# Fitting an antibody to a DUF4258 protein

How can a binder cover greasy side chains without stranding the charges beside them? This site on a bacterial DUF4258 domain-containing protein mixes hydrophobic, acidic and basic residues. Burying nonpolar surface is generally favorable, but a charge taken out of water needs a partner. All structures and outcomes here come from computation, not measurement.

Target: MKKEFGLHWIKNKILTKEYECSSHAEEERESEKITLDDIEQSIINGEILEHYPDDQRGECCLLLGYNKEGYPTHIVCGRTISDKLRIITVYIPSLPKWLDEKTRRR

Starting antibody Fv: VH: EVQLVESGGGLVQPGGSLRLSCAASGFTFGYRDMNWVRQAPGKGLEWVSWIDAYPGSTYYADSVKGRFTISRDNAKNSLSLQMNSLRDEDTAVYYCARDRHSYRGYPMDVWGQGTTVTVSS VL: DIQMTQSPSSVSASVGDRVTITCRASQGISKNLAWYQQKPGKAPKFLIYAASSLQSGVPSRFSGSGSGTDFTLTISSLQPEDFATYYCLQNYATPLTFGGGTKVEIK

Predicted structure:
Amino acid sequence: MKKEFGLHWIKNKILTKEYECSSHAEEERESEKITLDDIEQSIINGEILEHYPDDQRGECCLLLGYNKEGYPTHIVCGRTISDKLRIITVYIPSLPKWLDEKTRRR
Amino acid sequence: EVQLVESGGGLVQPGGSLRLSCAASGFTFGYRDMNWVRQAPGKGLEWVSWIDAYPGSTYYADSVKGRFTISRDNAKNSLSLQMNSLRDEDTAVYYCARDRHSYRGYPMDVWGQGTTVTVSS
Amino acid sequence: DIQMTQSPSSVSASVGDRVTITCRASQGISKNLAWYQQKPGKAPKFLIYAASSLQSGVPSRFSGSGSGTDFTLTISSLQPEDFATYYCLQNYATPLTFGGGTKVEIK
């Protein structure tokens, strides 16, 4: 039986290295100069900012974490069919969509 | 090759309805924020609507709010604009466009060829 | 809403000329400004984002500058294919708004 998708499951998958990046996430992190270590650290010490339980692509969430330099990092995470964590995309939040690292412009 | 192809334009009477479609290919559609932008004959560009990739929130220009509905079908790689209560001032070429970096808020980098909507009595 | 005032509305220039187009925002928008090129009957083409960052594949004769309220697009040496209408776009706040356009014409 698969464990419930949530912060505990997500952090466990990072600690056990049971995750993969989508090709989109690889492209985005290279553009932002975000290392895999930055992603792992941000998730380990991060929090769920938004939860998307009914997304057509499967349940996923938006995490907020901070890199070693204290810059906010947004990570969209899901679950693969093989029960690994999927890093869907990663970015540094900015205007116009984000007023600050926690506040989506509505 | 990244492509966006609009369809569904045509001639419609004031008060009528029309549904525009945009078929996307050559990129992962579900990860990109998408826009509709229009251009009235002889006029400049006007942003109409925006739908983000996660969670799918929608945004509208005041001139169309309550009358137009943007939607997306990520399984079919399609974007739609349902236009109701059409007015003469809605006459324009309608473009779909994707954002350069959907989560950074960088604006539209790829545009379709446009589809023409004419609202005339 | 943020109004974008673009000037001049048109400019006549010769091949090889330096052309400068300005765009002014009604409030500070930091560097949330893009530039587009549009030829008659065609969709806009993306040139510059974040005020000064050149999109891949755009010739280096195009450059952008500015921050806050005042922005410029410069074509350092006008080429025959550069005769078009140019638009700025602010992406600081919804609704997103374009400038009125600047038509660059052959003299």

The prefixes H: and L: mark the binder's heavy and light chains, and unprefixed residues belong to the target. Numbering is sequential along each chain. Each trial is compared with the parent sequence, the best design up to that point.

## Trial 1

Problem: What does the substitution H:Y54D in CDR-H2 do?

Solution: The variant ranks far lower. The tyrosine lies against Y52, R57, C60, V76 and I88, with a hydrogen bond to R57 and a backbone one to R104. The aspartate variant cannot be placed reliably. A short, charged side chain probably suits this largely nonpolar patch poorly.

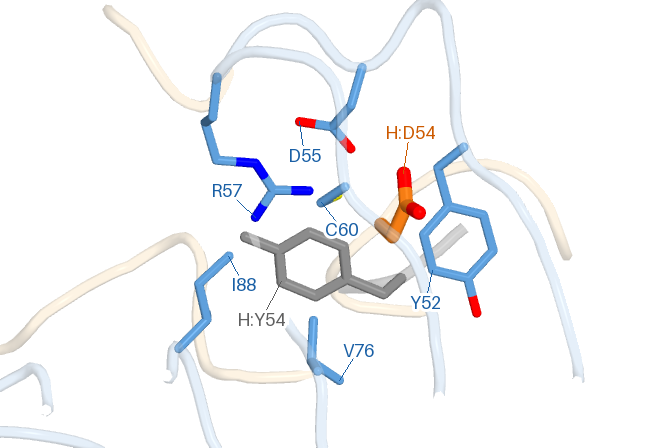
H:Y54D laid onto the parent's pose near Y52, R57 and I88, with the old side chain gray, the new one orange and target residues blue. Only one of the repeated predictions is pictured each time, with dashes for its possible hydrogen bonds; some don't hold up in repeat predictions, and the text doesn't count them.

## Trial 2

Problem: How does H:G105L in CDR-H3 fare?

Solution: It ranks higher and becomes the parent sequence. Glycine grazes L95 and P96, while leucine grazes S94 and L95. Such faint contacts do not explain the gain.

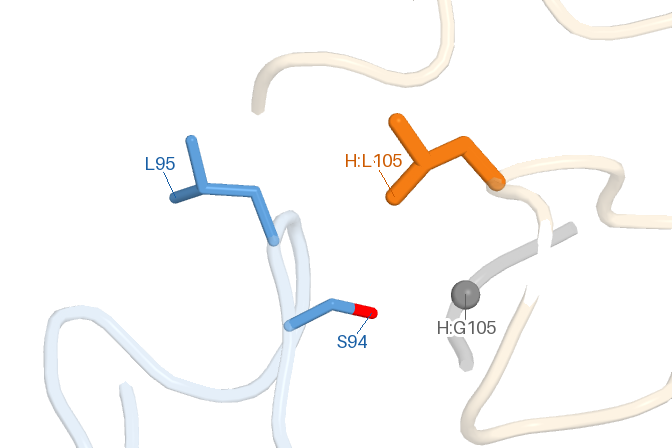
H:G105L near S94 and L95, with the old binder laid onto the new pose.

## Trial 3

Problem: What follows from H:Y54E + L:Y92V, in CDR-H2 and CDR-L3?

Solution: The pair ranks far lower, with no dependable pose. In the parent sequence, H:Y54 covers the patch around V76 and L:Y92 rests on L95. Another acid at H:54 is a plausible culprit, but the two effects cannot be separated.

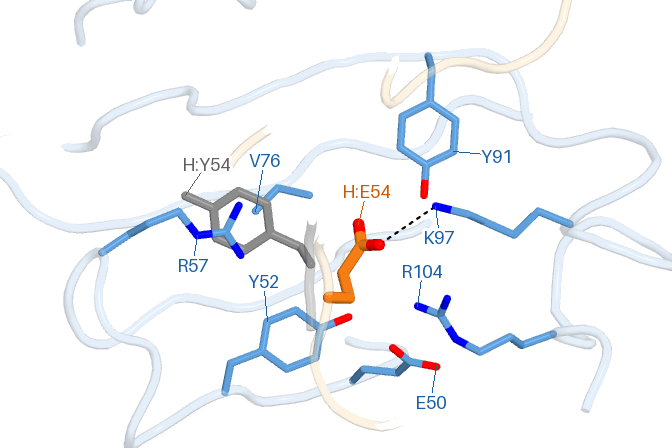
H:Y54E with target residues including E50, Y52, R57 and V76.

## Trial 4

Problem: Where does H:Y54F, which removes a hydroxyl, place the design?

Solution: Phenylalanine ranks higher and is carried forward. It keeps the tyrosine's packing partners and the backbone bond to R104, while L:Y92 gains a backbone hydrogen bond to R105. The patch seems to favor an uncharged ring, and omitting the hydroxyl may make that ring cheaper to bury.

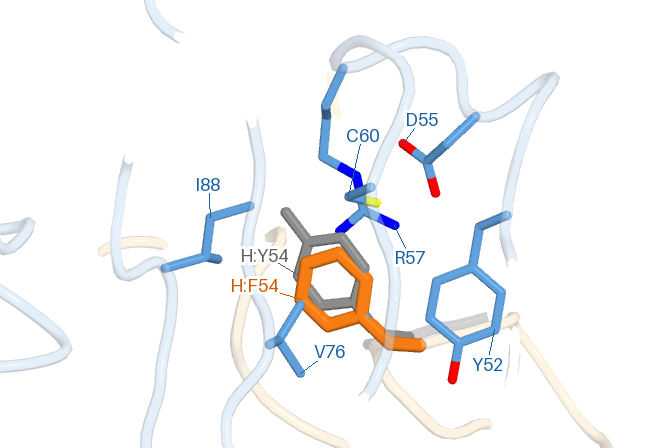
H:Y54F among Y52, R57, C60, V76 and I88.

## Trial 5

Problem: How does H:W50Y + H:R100Q, in CDR-H2 and CDR-H3, compare?

Solution: This variant ranks far lower, and its placement is uncertain. H:W50 had pressed against P96 and K97, whereas H:R100 had no lasting target contact. Losing the broad indole surface may matter, though neither substitution is tested alone.

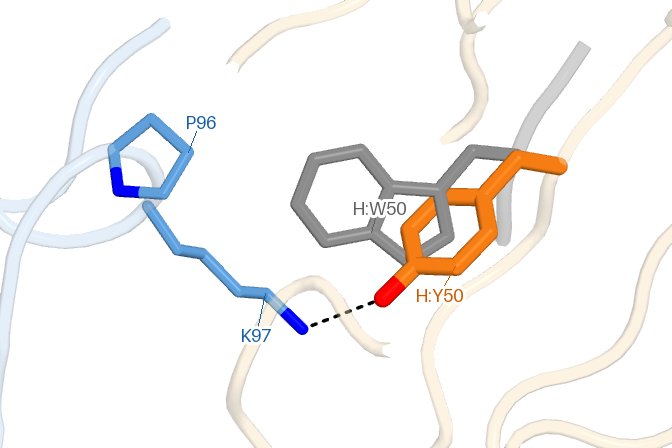
H:W50Y beside P96 and K97.

## Trial 6

Problem: What is the effect of H:S102K in CDR-H3?

Solution: Lysine ranks far lower. Serine lightly brushes E28 and Y91, while lysine only skims E27 and forms no salt bridge despite the acidic neighbors. The position may have little room for a long side chain.

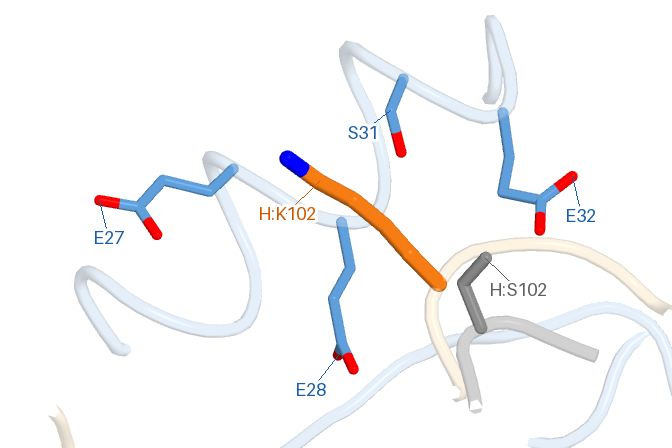
H:S102K near E27, E28, S31 and E32.

## Trial 7

Problem: What happens with H:S102T at the same position?

Solution: The design ranks lower. Threonine replaces serine's faint contacts with a backbone hydrogen bond to E28 and packing against S31, but L:Y92 loses its backbone bond to R105. Even an added methyl may shift the binder, gaining local contact at a cost elsewhere.

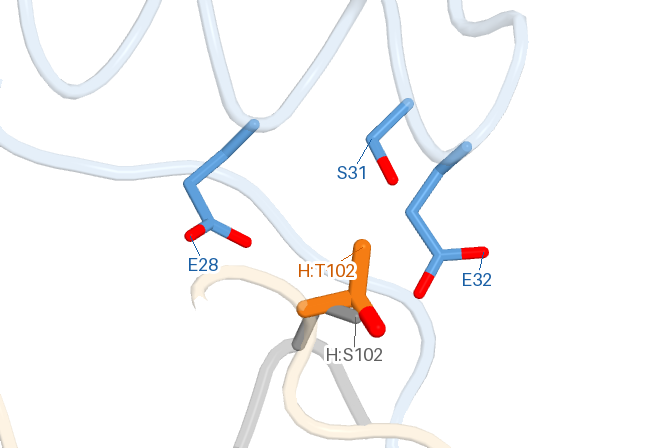
H:S102T alongside E28, S31 and E32.

## Trial 8

Problem: How does H:Y103W + L:N32W, in CDR-H3 and CDR-L1, turn out?

Solution: Together they rank far lower. H:Y103 packs against Y91 and K97 and makes a backbone hydrogen bond to S94. Tryptophan instead meets I92 and E32, hydrogen-bonding to the latter. L:W32 loses the asparagine's slight touch on L95, and the L:Y92 bond to R105 disappears. Either bulky ring could be displacing the loops.

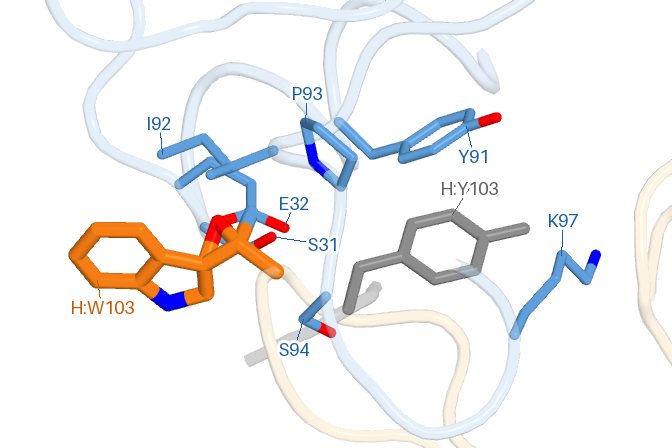
H:Y103W with E32, Y91, I92, S94 and K97.

## Trial 9

Problem: What comes of H:G30N in CDR-H1?

Solution: Asparagine ranks lower. It retains the backbone hydrogen bond to R57 and adds packing there, but L:T94 loses its packing against R105. Glycine may allow a loop shape that seats the whole binder better.

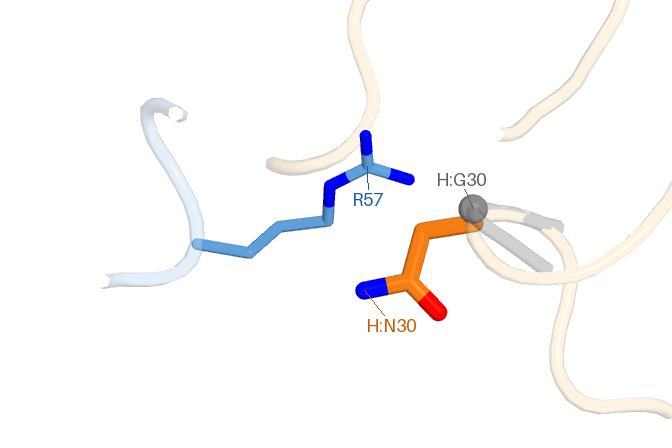
H:G30N next to R57.

## Trial 10

Problem: Where does H:R32Q + H:Y59K, in CDR-H1 and CDR-H2, rank?

Solution: It ranks higher, and both substitutions enter the parent sequence. H:Q32 stays against H24 but gives up the salt bridge to E28, which H:R100 takes over. H:K59 loses the tyrosine's hydrogen bond to the R105 backbone and only grazes R105 and R106.

H:H101 replaces H:Y103 against Y91, while packing is lost between H:W50 and P96 and between L:T94 and R105. The gain may reflect this wider rearrangement, and neither substitution can be credited alone.

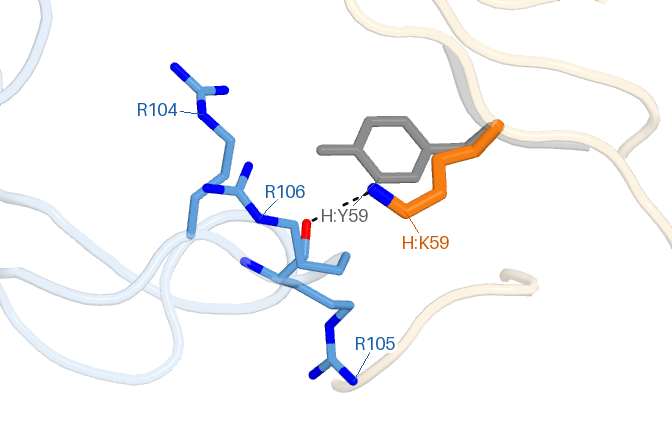
H:Y59K near R104, R105 and R106.

## Trial 11

Problem: What does H:L105G, restoring the starting residue in CDR-H3, do?

Solution: Glycine now ranks higher and is kept. Leucine had no steady contact, whereas glycine makes a backbone hydrogen bond to S94. H:S102 gains a hydrogen bond to S31, and H:Y106 packs against Y91 and bonds to the I92 backbone. The H:R100 salt bridge to E28 and the H:D52 packing against K97 are lost.

Since trial 2 favors the opposite exchange, the preference here probably depends on the substitutions made in between.

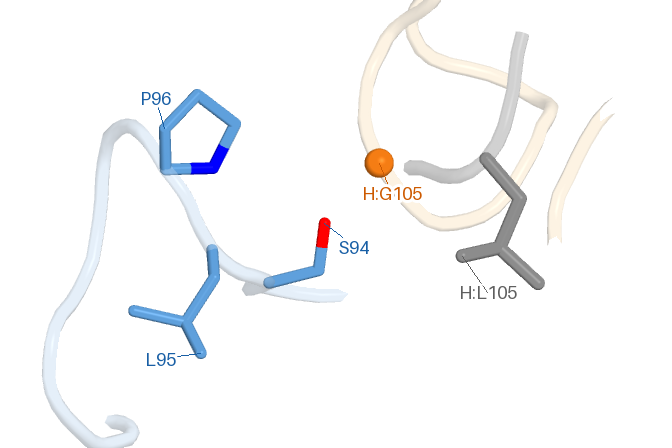
H:L105G beside S94, L95 and P96.

## Trial 12

Problem: How does the design respond to H:R100Y in CDR-H3?

Solution: It ranks far lower. Arginine hydrogen-bonds to S31, but tyrosine finds no stable partner. The bonds from H:S102 to S31 and from H:G105 to S94 also vanish, although H:D52 regains packing against K97. Arginine may help organize the loop's polar contacts.

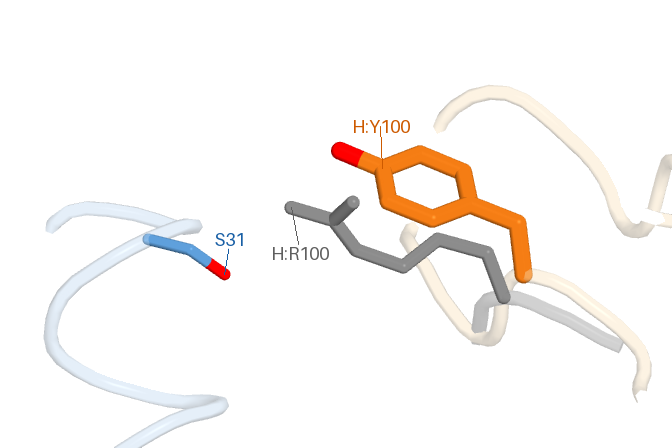
H:R100Y near S31.

## Trial 13

Problem: What results from H:D52W in CDR-H2?

Solution: Tryptophan ranks lower. It trades a salt bridge with R104 for packing against K97 and R104. H:W50 gains contact with P96, H:Y106 exchanges its Y91 and I92 contacts for L95 and P96, and H:S102 loses its bond to S31. The new packing apparently fails to repay the lost polar interactions.

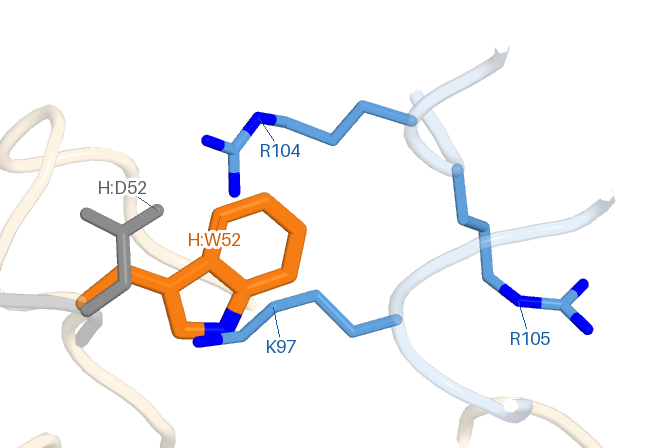
H:D52W with K97, R104 and R105.

## Trial 14

Problem: How does L:T94V in CDR-L3 fare?

Solution: The rank is about the same, so the parent sequence stays. Threonine brushes P96 and R105, and the similarly shaped valine settles against R105. The hydroxyl seems to matter little here.

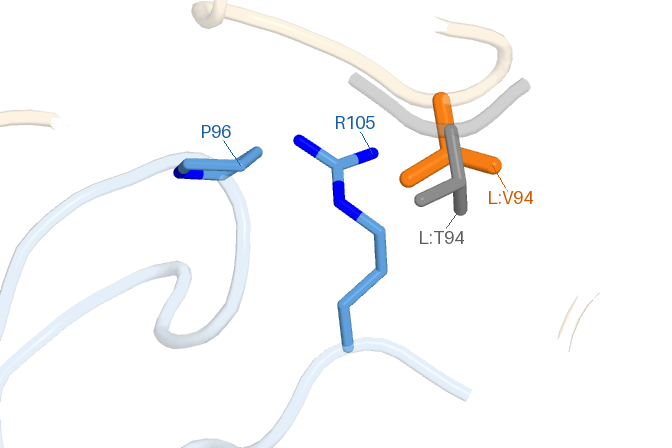
L:T94V beside P96 and R105.

## Trial 15

Problem: What happens with H:D33N + L:A93T, in CDR-H1 and CDR-L3?

Solution: The combination ranks far lower. The H:D33 salt bridge to K97 dwindles to a faint touch with neutral asparagine. L:T93 hydrogen-bonds to R105, where alanine only skimmed P96 and R105. H:S102 switches its bond from S31 to E28, H:G105 loses its bond to S94, and H:Y106 stops packing against Y91. The lost charge pair is a likely cause, but it is not isolated.

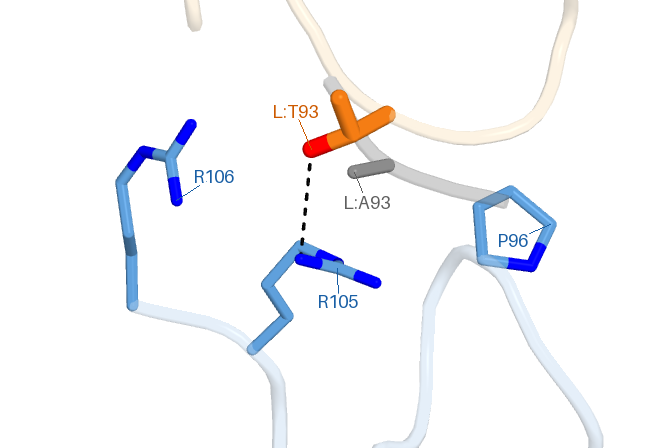
L:A93T near P96, R105 and R106.

## Trial 16

Problem: What is the effect of H:T28E in CDR-H1?

Solution: It ranks roughly level with the parent sequence and is not adopted. Threonine grazes S23 and H24, while glutamate packs against H24. This position may be too peripheral for the added contact to count.

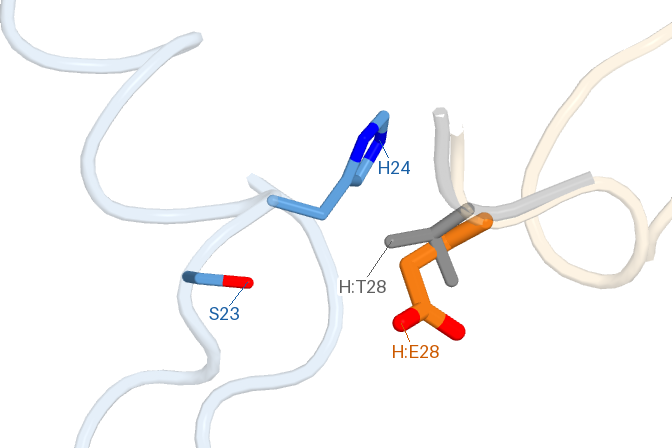
H:T28E alongside S23 and H24.

## What the target wants

The best design comes from trial 11 and ranks far higher than the start, with a confidently predicted interface. Its net substitutions are H:R32Q + H:Y54F + H:Y59K.

Final sequence: VH: EVQLVESGGGLVQPGGSLRLSCAASGFTFGYQDMNWVRQAPGKGLEWVSWIDAFPGSTKYADSVKGRFTISRDNAKNSLSLQMNSLRDEDTAVYYCARDRHSYRGYPMDVWGQGTTVTVSS VL: DIQMTQSPSSVSASVGDRVTITCRASQGISKNLAWYQQKPGKAPKFLIYAASSLQSGVPSRFSGSGSGTDFTLTISSLQPEDFATYYCLQNYATPLTFGGGTKVEIK

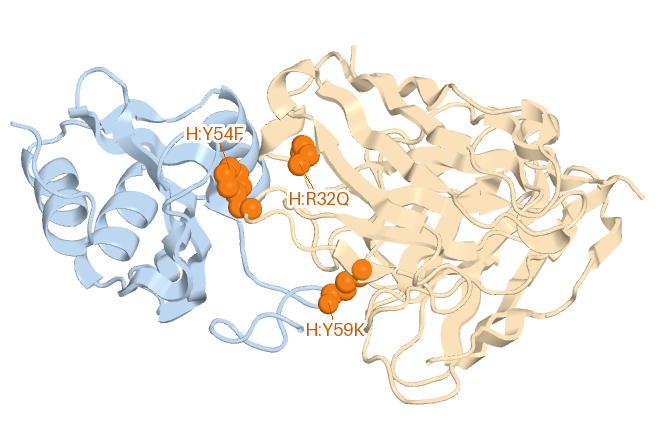
The whole final complex, with the target pale blue, the binder pale orange and side chains that differ from the start as orange spheres.

The predictions favor an aromatic ring at H:54, with phenylalanine the best of those tried, against Y52, R57, C60, V76 and I88. Nearby, they favor acids facing the target's bases: H:D33 with K97 and H:D52 with R104. Further modelled packing comes from H:Y31 against H24 and I88, H:W50 against K97, H:H101 and H:Y106 against Y91, and L:Y92 against L95.

At S31, the predictions prefer the hydrogen bonds of arginine at H:100 and a small serine at H:102. Glycine suits H:30 and, in the final context, H:105, each bonding through its backbone. H:Q32 and H:K59 are favored as a pair, while H:28 and L:94 tolerate the substitutions tried.

The predictions argue against an acid at H:54, extra bulk at H:102, and replacing the charged residues at H:52 or H:100 with aromatic rings. They also give little reward for a new local contact that disturbs bonds elsewhere in the interface.